The target is a thioredoxin-like fold domain-containing protein from unclassified Deltaproteobacteria.

Target sequence: MSIEIIILTAPGCTTCGQAKATVQKVVEQGRQEFPGLSYRTVDVAESPEIGTQYGVLSTPAIIINDTLAFRGVPKEKALIKKLESLCM

Starting antibody Fv, numbered sequentially along each chain: VH: EVQLVESGGGLVQPGGSLRLSCAASGFTISGYYIHWVRQAPGKGLEWVARIKKEDGLTRYADSVKGRFTISADTSKNTAYLQMNSLRAEDTAVYYCAREIGDDDDNNYAFEYWGQGTLVTVSS VL: DIQMTQSPSSLSASVGDRVTITCRASQDLLLDGRQDLAWYQQKPGKAPKLLIYWGDNLQSGVPSRFSGSGSGTDFTLTISSLQPEDFATYYCQQYYFGRYTFGQGTKVEIK

The two are predicted to dock like this:
């Protein structure tokens, strides 16, 4: 099963760097346990339709496998728990 | 007083099945991570499986995945380990354990342990 | 996967000695400002007993001669003055992405 994480960012988003760092750390550390784990960043100013598609009102936001999973910077353990539930 | 009491251990032939029980008292199991941890004779501890009934979340060690099933019955306040396709290397004392706390700060340490139940897999 | 390496595998010590046991993880365990590393004591024929959680937090009812330290990948259990009841096997244990891993154990024997 593959898991794709999408980080929604925007210009002027002061916490988006922290969200990227959190996701990067969890993905890098979790690849062996969660095979097929990947992430990418999407700037909503460049692709505004993605914010509308997922009902995102502010950035950062974290989309996992086509579902809005987190608003804001996720806790590392919360992100891991979400990944655990998807790999059951 | 929090207590965990394992039962159901015994002698079984390779390829056989056995179900272990972990009867809990002094707390409600559905809100806690309940674990099975085993120890082969003269060997160290090995984590086997975890359940949090309230969330429906289970995890298994690779060595038992597909053969063992952890479950819980909240009406009996009891967790179970169904062990199928047993092998000689499954021979161990099986402990039931509870993680610290039922709050949002996951601790991942085992605060309470049962006395263990011996499973022997031998021809 | 994360592996836990304890050192030493065994040691001999006298009552009153300061004993240190180390545990090394193959990967940094820091998540949300916490180290999910625990220490257990086990006597023959008995269930393990939790001593330390989060690397350095003493479990209620555990004597203050036990302490935990370390961060990242390297952790230490210290017994400041070994008592007769402390002769046992000690295990470290960690959580990593849905998995719980124990070290191989350190047997502390009377000299």
């Amino acid at each position: 099963m593959s898991i794709e994480i999408i980080i929604l960012t925007a210009p002027g988003c002061t916490t988006c760097g922290q969200a990227k760092a959190t996701v990067q750390k969890v993905v890098e550390q979790g690849r062996q346990e969660f095979p097929g784990l990947s992430y990418r960043t999407v700037d909503v100013a460049e692709s505004p339709e993605i914010g509308t598609q997922y009902g995102v009102l502010s950035t950062p936001a974290i989309i996992i496998n086509d579902t809005l999973a987190f608003r804001g910077v996720p806790k590392e353990k919360a992100l891991i728990k979400k990944l655990e539930s998807l790999c059951m | 007083e929090v207590q965990l009491v394992e039962s159901g251990g015994g002698l079984v032939q390779p390829g056989g099945s056995l179900r272990l029980s972990c009867a809990a008292s002094g707390f409600t199991i559905s809100g806690y991570y309940i674990h099975w941890v085993r120890q082969a004779p003269g060997k160290g501890l090995e984590w086997v499986a975890r359940i949090k009934k309230e969330d429906g979340l289970t995890r298994y060690a690779d060595s038992v995945k597909g053969r063992f099933t952890i479950s819980a019955d909240t009406s009996k306040n009891t967790a179970y380990l169904q062990m199928n396709s047993l092998r000689a290397e499954d021979t161990a004392v099986y402990y039931c354990a509870r993680e610290i706390g039922d709050d949002d700060d996951n601790n991942y340490a085992f605060e309470y342990w049962g006395q263990g139940t011996l499973v022997t897999v031998s021809s | 996967d994360i592996q836990m390496t304890q050192s030493p595998s065994s040691l001999s010590a006298s009552v009153g000695d300061r004993v240190t046991i180390t545990c090394r993880a193959s990967q940094d365990l820091l998540l949300d400002g916490r180290q999910d590393l625990a220490w257990y004591q086990q006597k023959p024929g008995k269930a393990p007993k939790l001593l330390i959680y989060w690397g350095d937090n003493l479990q209620s009812g555990v004597p203050s001669r036990f302490s935990g330290s370390g961060s990242g990948t390297d952790f230490t259990l210290t017994i400041s003055s070994l008592q007769p009841e402390d002769f046992a096997t000690y295990y470290c244990q960690q959580y990593y992405f849905g998995r719980y891993t124990f070290g191989q154990g350190t047997k502390v024997e009377i000299k």

All structures and effects described here are computed predictions, unconfirmed by experiment.

## Mutant 1

What happens on changing VH glycine 56 to alanine (CDR-H2) and VL phenylalanine 97 to leucine (CDR-L3)?

Result: The mutant greatly underperforms the starting design in silico and cannot be placed reliably. VH Gly56 only grazes target Met88, whereas VL Phe97 lies against target Val26, Gln29, Gly30, Glu33, Phe34 and Ile80. Leucine may be too small for this largely nonpolar patch, though neither substitution is tested alone. The starting design remains the incumbent.

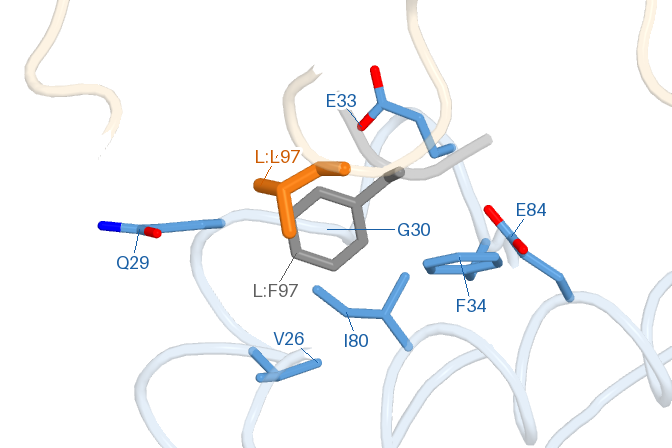
VL phenylalanine 97 to leucine near target Val26, Phe34 and Ile80, with the old side chain gray, the new orange and the target blue. Only one of the repeated predictions is pictured each time, with dashes for its possible hydrogen bonds; only those that persist from model to model count as bonds in the text.

## Mutant 2

What follows from changing VL aspartate 32 to threonine (CDR-L1) and, in CDR-L3, tyrosine 96 to leucine, phenylalanine 97 to arginine and arginine 99 to glycine?

Result: Affinity is expected to fall sharply, and no credible pose emerges. In the incumbent, VL Asp32 hydrogen-bonds to the backbone of target Glu76 and Lys77, VL Tyr96 to that of target Gln29, and VL Arg99 pairs with target Glu33. Disturbing all these while putting a charge in place of VL Phe97 probably removes too much.

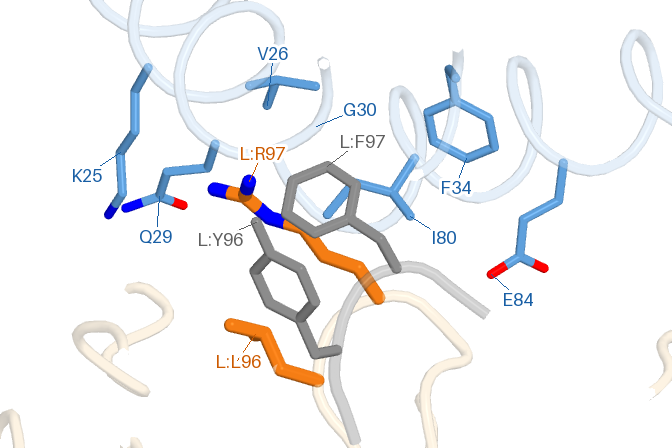
VL phenylalanine 97 to arginine and tyrosine 96 to leucine, overlaid on the incumbent's pose near target Gln29, Phe34 and Ile80.

## Mutant 3

How does the design fare with VH tyrosine 33 to arginine (CDR-H1) and VL leucine 31 to proline (CDR-L1)?

Result: The modelled interface deteriorates badly, leaving the pose uncertain. VH Tyr33 borders target Lys81, which could repel arginine. VL Leu31 rests on target Glu76, Lys77 and Ile80, and proline might both shrink that contact and distort the loop.

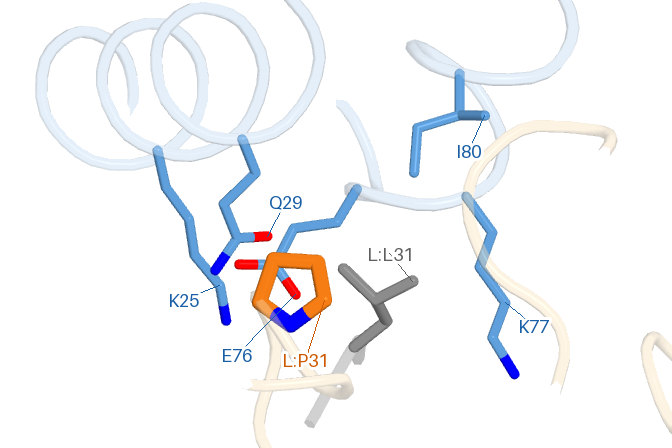
VL leucine 31 to proline, overlaid on the incumbent's pose near target Glu76, Lys77 and Ile80.

## Mutant 4

What about VL leucine 31 to glutamine and VL arginine 99 to lysine?

Result: This is expected to be a weaker binder. Polar VL Gln31 only brushes the residues leucine covered, and VL Lys99 loses the salt bridge to target Glu33, suggesting that charge alone is insufficient there. VL Leu30 also loses its backbone hydrogen bond to target Lys25.

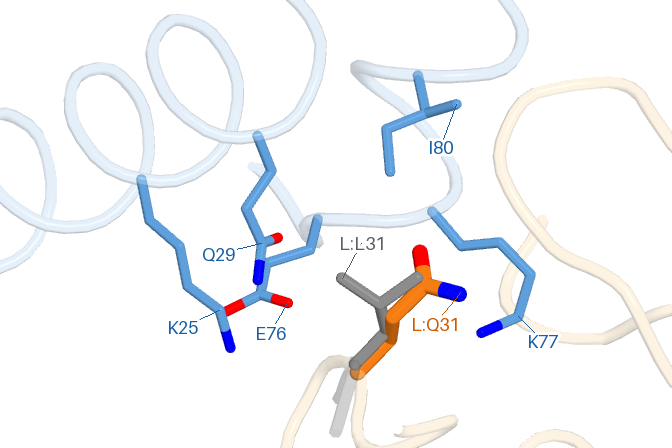
VL leucine 31 to glutamine beside target Glu76, Lys77 and Ile80.

## Mutant 5

What comes of VH tyrosine 108 to histidine (CDR-H3) with VL tyrosine 96 to asparagine?

Result: The modelled interaction is about unchanged, so the incumbent stays. The tyrosines' contacts with target Lys77 and Gln29, respectively, disappear. New salt bridges, from VH Arg59 to target Glu84 and VH Asp104 to target Lys75, may compensate.

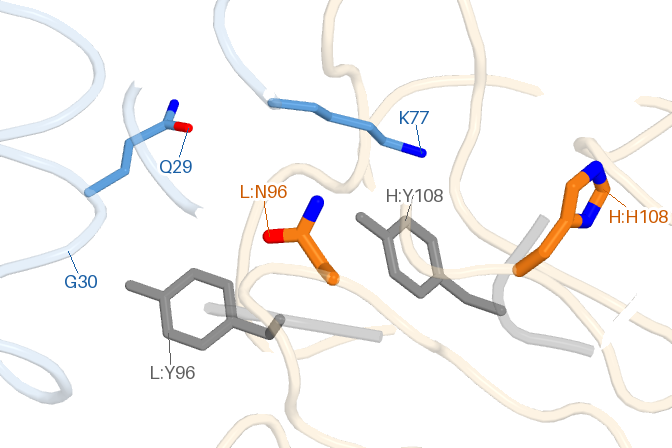
VL tyrosine 96 to asparagine and VH tyrosine 108 to histidine, with target Gln29 and Lys77.

## Mutant 6

What if VH tyrosine 33 to arginine accompanies VL leucine 31 to methionine, arginine 34 to alanine (CDR-L1) and tyrosine 96 to arginine?

Result: The mutant is expected to be a far weaker binder, with no dependable pose. VL Arg34 has little contact to lose, and methionine keeps VL position 31 nonpolar. Arginine beside target Lys81 is again a suspect, but the substitutions cannot be separated.

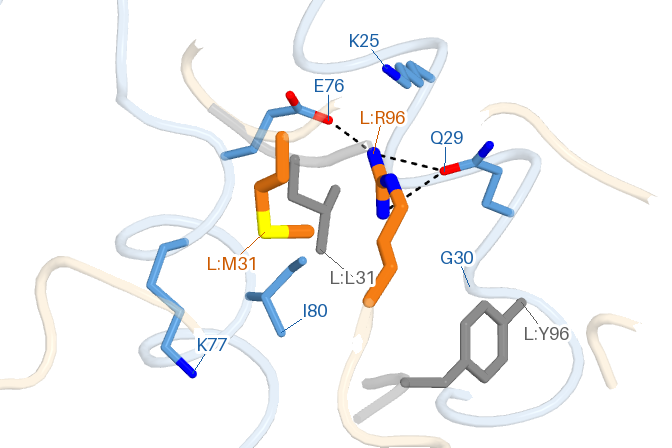
VL leucine 31 to methionine and tyrosine 96 to arginine near target Gln29, Glu76 and Ile80.

## Mutant 7

What is the effect of VH tyrosine 33 to aspartate plus VL aspartate 32 to glutamate?

Result: The modelled interaction gets much weaker, and the pose is unresolved. A negative charge near target Lys81 does not rescue this pair. The longer VL Glu32 may misplace the hydrogen bonds to the target backbone while still facing the like charge of target Glu76.

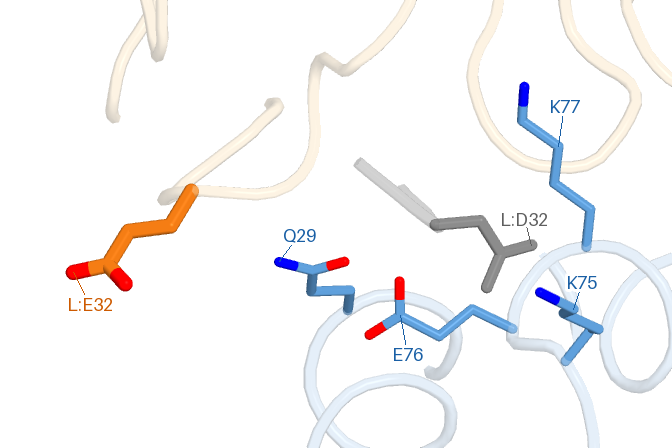
VL aspartate 32 to glutamate, overlaid on the incumbent's pose near target Lys75, Glu76 and Lys77.

## Mutant 8

How do VH asparagine 106 to glutamate (CDR-H3) and VL aspartate 32 to glutamine play out?

Result: Together they are expected to reduce affinity. VH position 106 stays marginal, near target Lys77. VL Gln32 removes the like-charge pairing with target Glu76 but loses the hydrogen bonds, and the pose shifts. Those bonds seem to matter more than the repulsion.

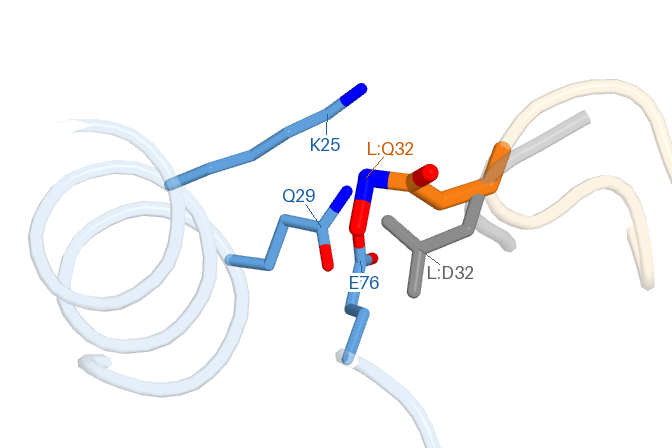
VL aspartate 32 to glutamine near target Gln29 and Glu76, with the old binder overlaid on the new pose.

## Mutant 9

What happens with VL aspartate 36 to histidine (CDR-L1) and VL tyrosine 96 to phenylalanine?

Result: The mutant underperforms heavily in silico and finds no convincing pose. Histidine cannot replace the salt bridge from VL Asp36 to target Lys77, and phenylalanine lacks a hydroxyl for bonding near target Gln29. Either loss could contribute.

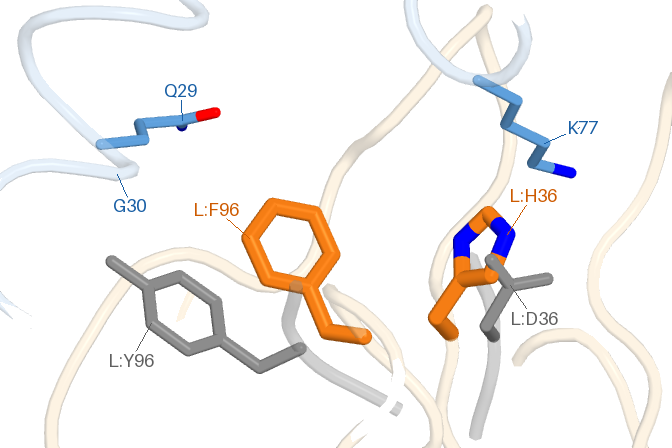
VL tyrosine 96 to phenylalanine and aspartate 36 to histidine, with target Gln29 and Lys77.

## Mutant 10

What do VH aspartate 104 to proline (CDR-H3) and VL leucine 31 to tryptophan bring?

Result: The modelled interface improves, making this the incumbent. VL Trp31 keeps contact with target Glu76 and Ile80 and extends to Lys25 and Gln29, its broad ring apparently spanning two helices. VH position 104, previously without a lasting contact, gains a backbone hydrogen bond to target Lys81. Both substitutions may help.

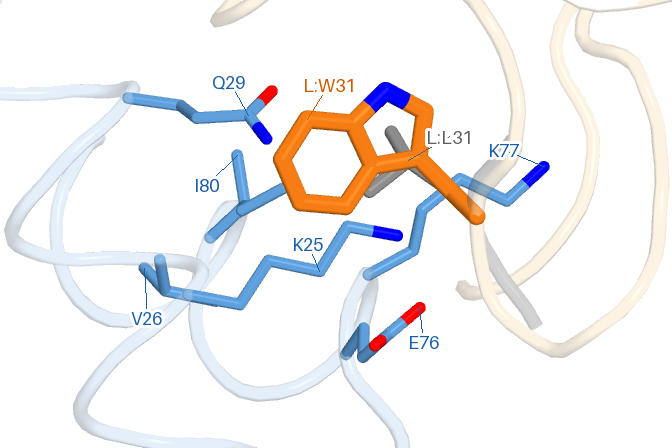
VL leucine 31 to tryptophan among target Lys25, Gln29, Glu76 and Ile80.

## Mutant 11

What follows from VH arginine 59 to glycine (CDR-H2) and proline 104 to arginine, with VL aspartate 28 to serine (CDR-L1) and aspartate 32 to arginine?

Result: A large drop in affinity is expected, with no trustworthy pose. VH Arg59 and VL Asp28 make only glancing contacts. The new arginines land near target Lys75, Lys77 and Lys81, inviting repulsion, and one replaces the hydrogen-bonding VL Asp32.

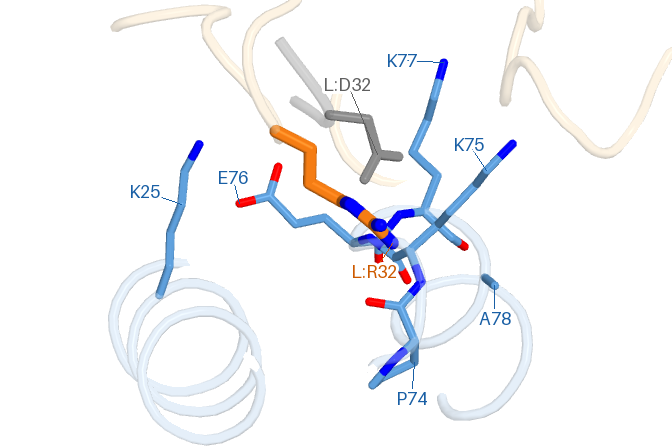
VL aspartate 32 to arginine, overlaid on the incumbent's pose near target Lys75, Glu76 and Lys77.

## Mutant 12

What about VH leucine 57 to isoleucine and threonine 58 to isoleucine (CDR-H2), VH asparagine 107 to proline (CDR-H3) and VL tyrosine 95 to aspartate (CDR-L3)?

Result: This is expected to be a stronger binder and becomes the incumbent. VL Asp95 trades a hydrogen bond to target Glu84 for a salt bridge to target Lys77, while VH Arg59 now pairs with that glutamate. VH Ile57 touches target Glu84 as well as Ser85. VH Ile58 makes no lasting contact, and VH Pro107 gives up a backbone bond to target Lys81. Better charge pairing is a plausible, unisolated cause.

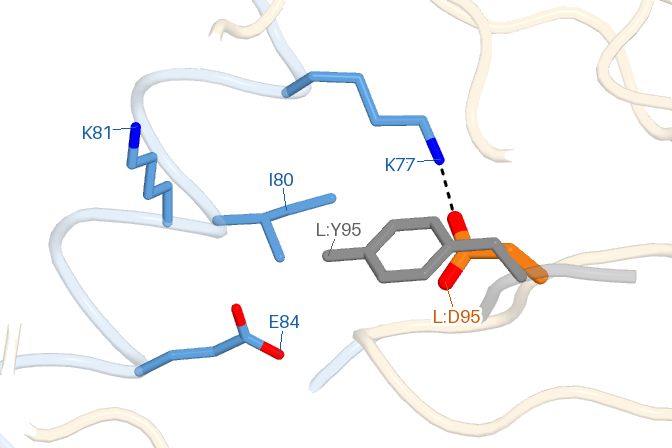
VL tyrosine 95 to aspartate near target Lys77 and Glu84.

## Mutant 13

How does the design respond to VL aspartate 95 to glycine and VL tyrosine 96 to phenylalanine?

Result: The modelled interaction weakens greatly. The salt bridge from VL Asp95 to target Lys77 vanishes, as does the one from VH Arg59 to target Glu84. VL Phe96 leaves target Gln29 for Lys77 and Ile80, packing that apparently cannot repay the lost polar contacts.

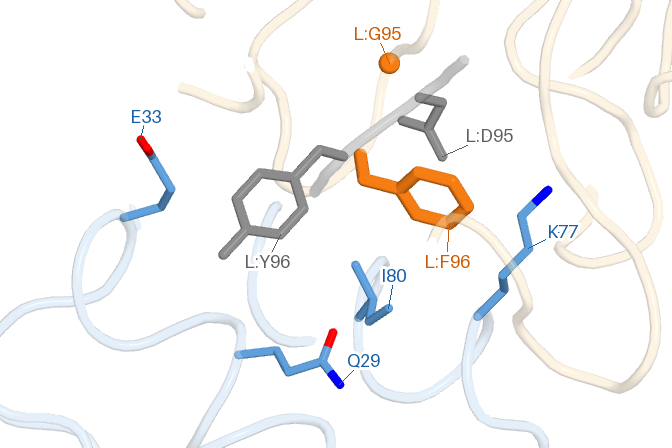
VL tyrosine 96 to phenylalanine and aspartate 95 to glycine near target Gln29, Lys77 and Ile80.

## Mutant 14

What if VH aspartate 103 (CDR-H3) and proline 104 both go to tyrosine, with VL aspartate 32 to glycine and tyrosine 96 to glutamine?

Result: The modelled interface deteriorates severely, and no pose is reliable. VH Asp103 skims target Lys81, and VH Pro104 sits against target Lys77 and Ala78, where large rings may not fit. Glycine also removes the hydrogen-bonding side chain of VL Asp32.

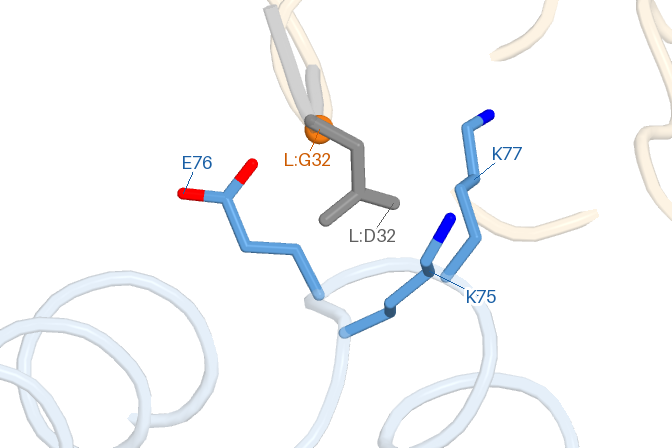
VL aspartate 32 to glycine, overlaid on the incumbent's pose near target Lys75, Glu76 and Lys77.

## Mutant 15

What comes of VH serine 30 to glycine (CDR-H1) and VH tyrosine 33 to phenylalanine?

Result: The mutant outperforms the incumbent in silico and replaces it. VH Phe33 settles against target Lys81, which tyrosine only grazed, perhaps because the ring without its hydroxyl better suits lysine's hydrocarbon stem. VH position 30 has no lasting contact either way, though glycine could act through the loop.

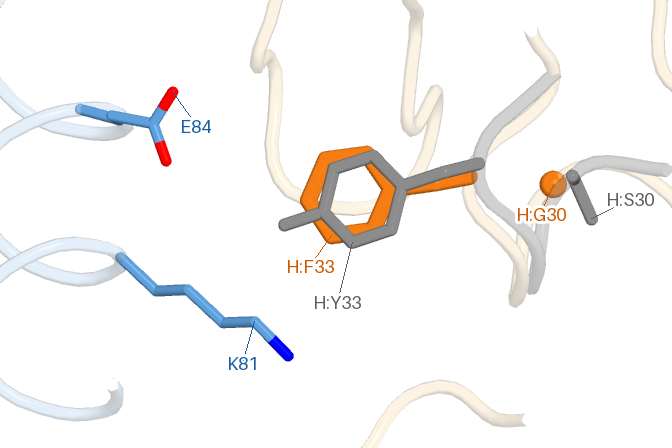
VH tyrosine 33 to phenylalanine and serine 30 to glycine, with target Lys81 and Glu84.

## Mutant 16

What is the effect of VH glycine 56 to asparagine and VH isoleucine 100 to methionine (CDR-H3)?

Result: Expected affinity is essentially unchanged, and the incumbent stays. VH position 56 swaps a faint contact with target Met88 for one with Ser85, while VH position 100 still has no steady target partner.

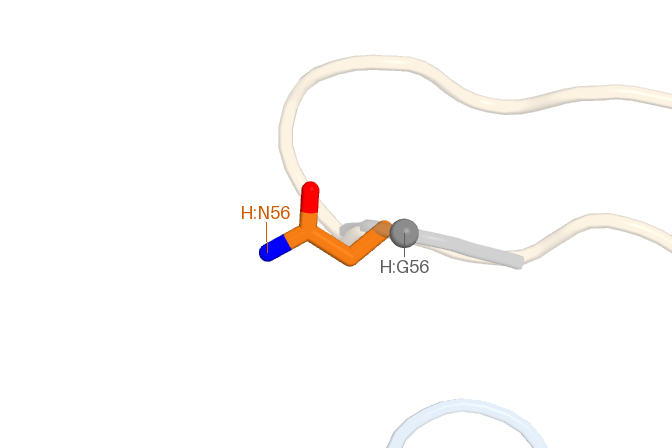
VH glycine 56 to asparagine, with no target residue close enough to draw.

## What the target wants

Mutant 15 is the best design, carrying the substitutions of mutants 10 and 12 as well as its own. It has a confidently predicted interface and is expected to bind far more strongly than the starting design.

Final sequence: VH: EVQLVESGGGLVQPGGSLRLSCAASGFTIGGYFIHWVRQAPGKGLEWVARIKKEDGIIRYADSVKGRFTISADTSKNTAYLQMNSLRAEDTAVYYCAREIGDDPDNPYAFEYWGQGTLVTVSS VL: DIQMTQSPSSLSASVGDRVTITCRASQDLLWDGRQDLAWYQQKPGKAPKLLIYWGDNLQSGVPSRFSGSGSGTDFTLTISSLQPEDFATYYCQQDYFGRYTFGQGTKVEIK

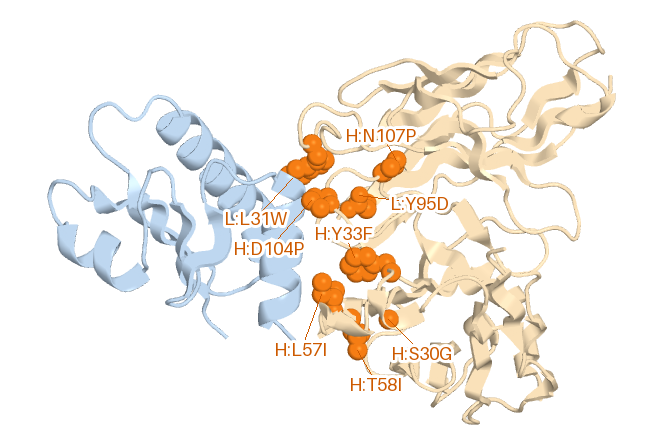
The final complex, target pale blue and binder pale orange, with side chains that differ from the start as orange spheres.

The predictions favor aromatic rings on the target's helices: VL Phe97 over Val26, Gly30 and Ile80, VL Trp31 between Lys25 and Ile80, and VH Phe33 against Lys81. They favor short, acidic VL Asp32 at the backbone of target Glu76 and Lys77, despite the like charge nearby.

Around these, the predictions favor complementary charges. VL Asp36 and Asp95 meet target Lys77, and VH Asp105 meets target Lys75. VH Arg50 and Arg59 pair with target Glu84, while VH Arg59 and VL Arg99 pair with target Glu33.

They disfavor replacing VL Asp32 or Phe97, charging VH position 33, and removing the acidic partners of target Lys77. Every mutant combines substitutions, so these preferences remain inferences.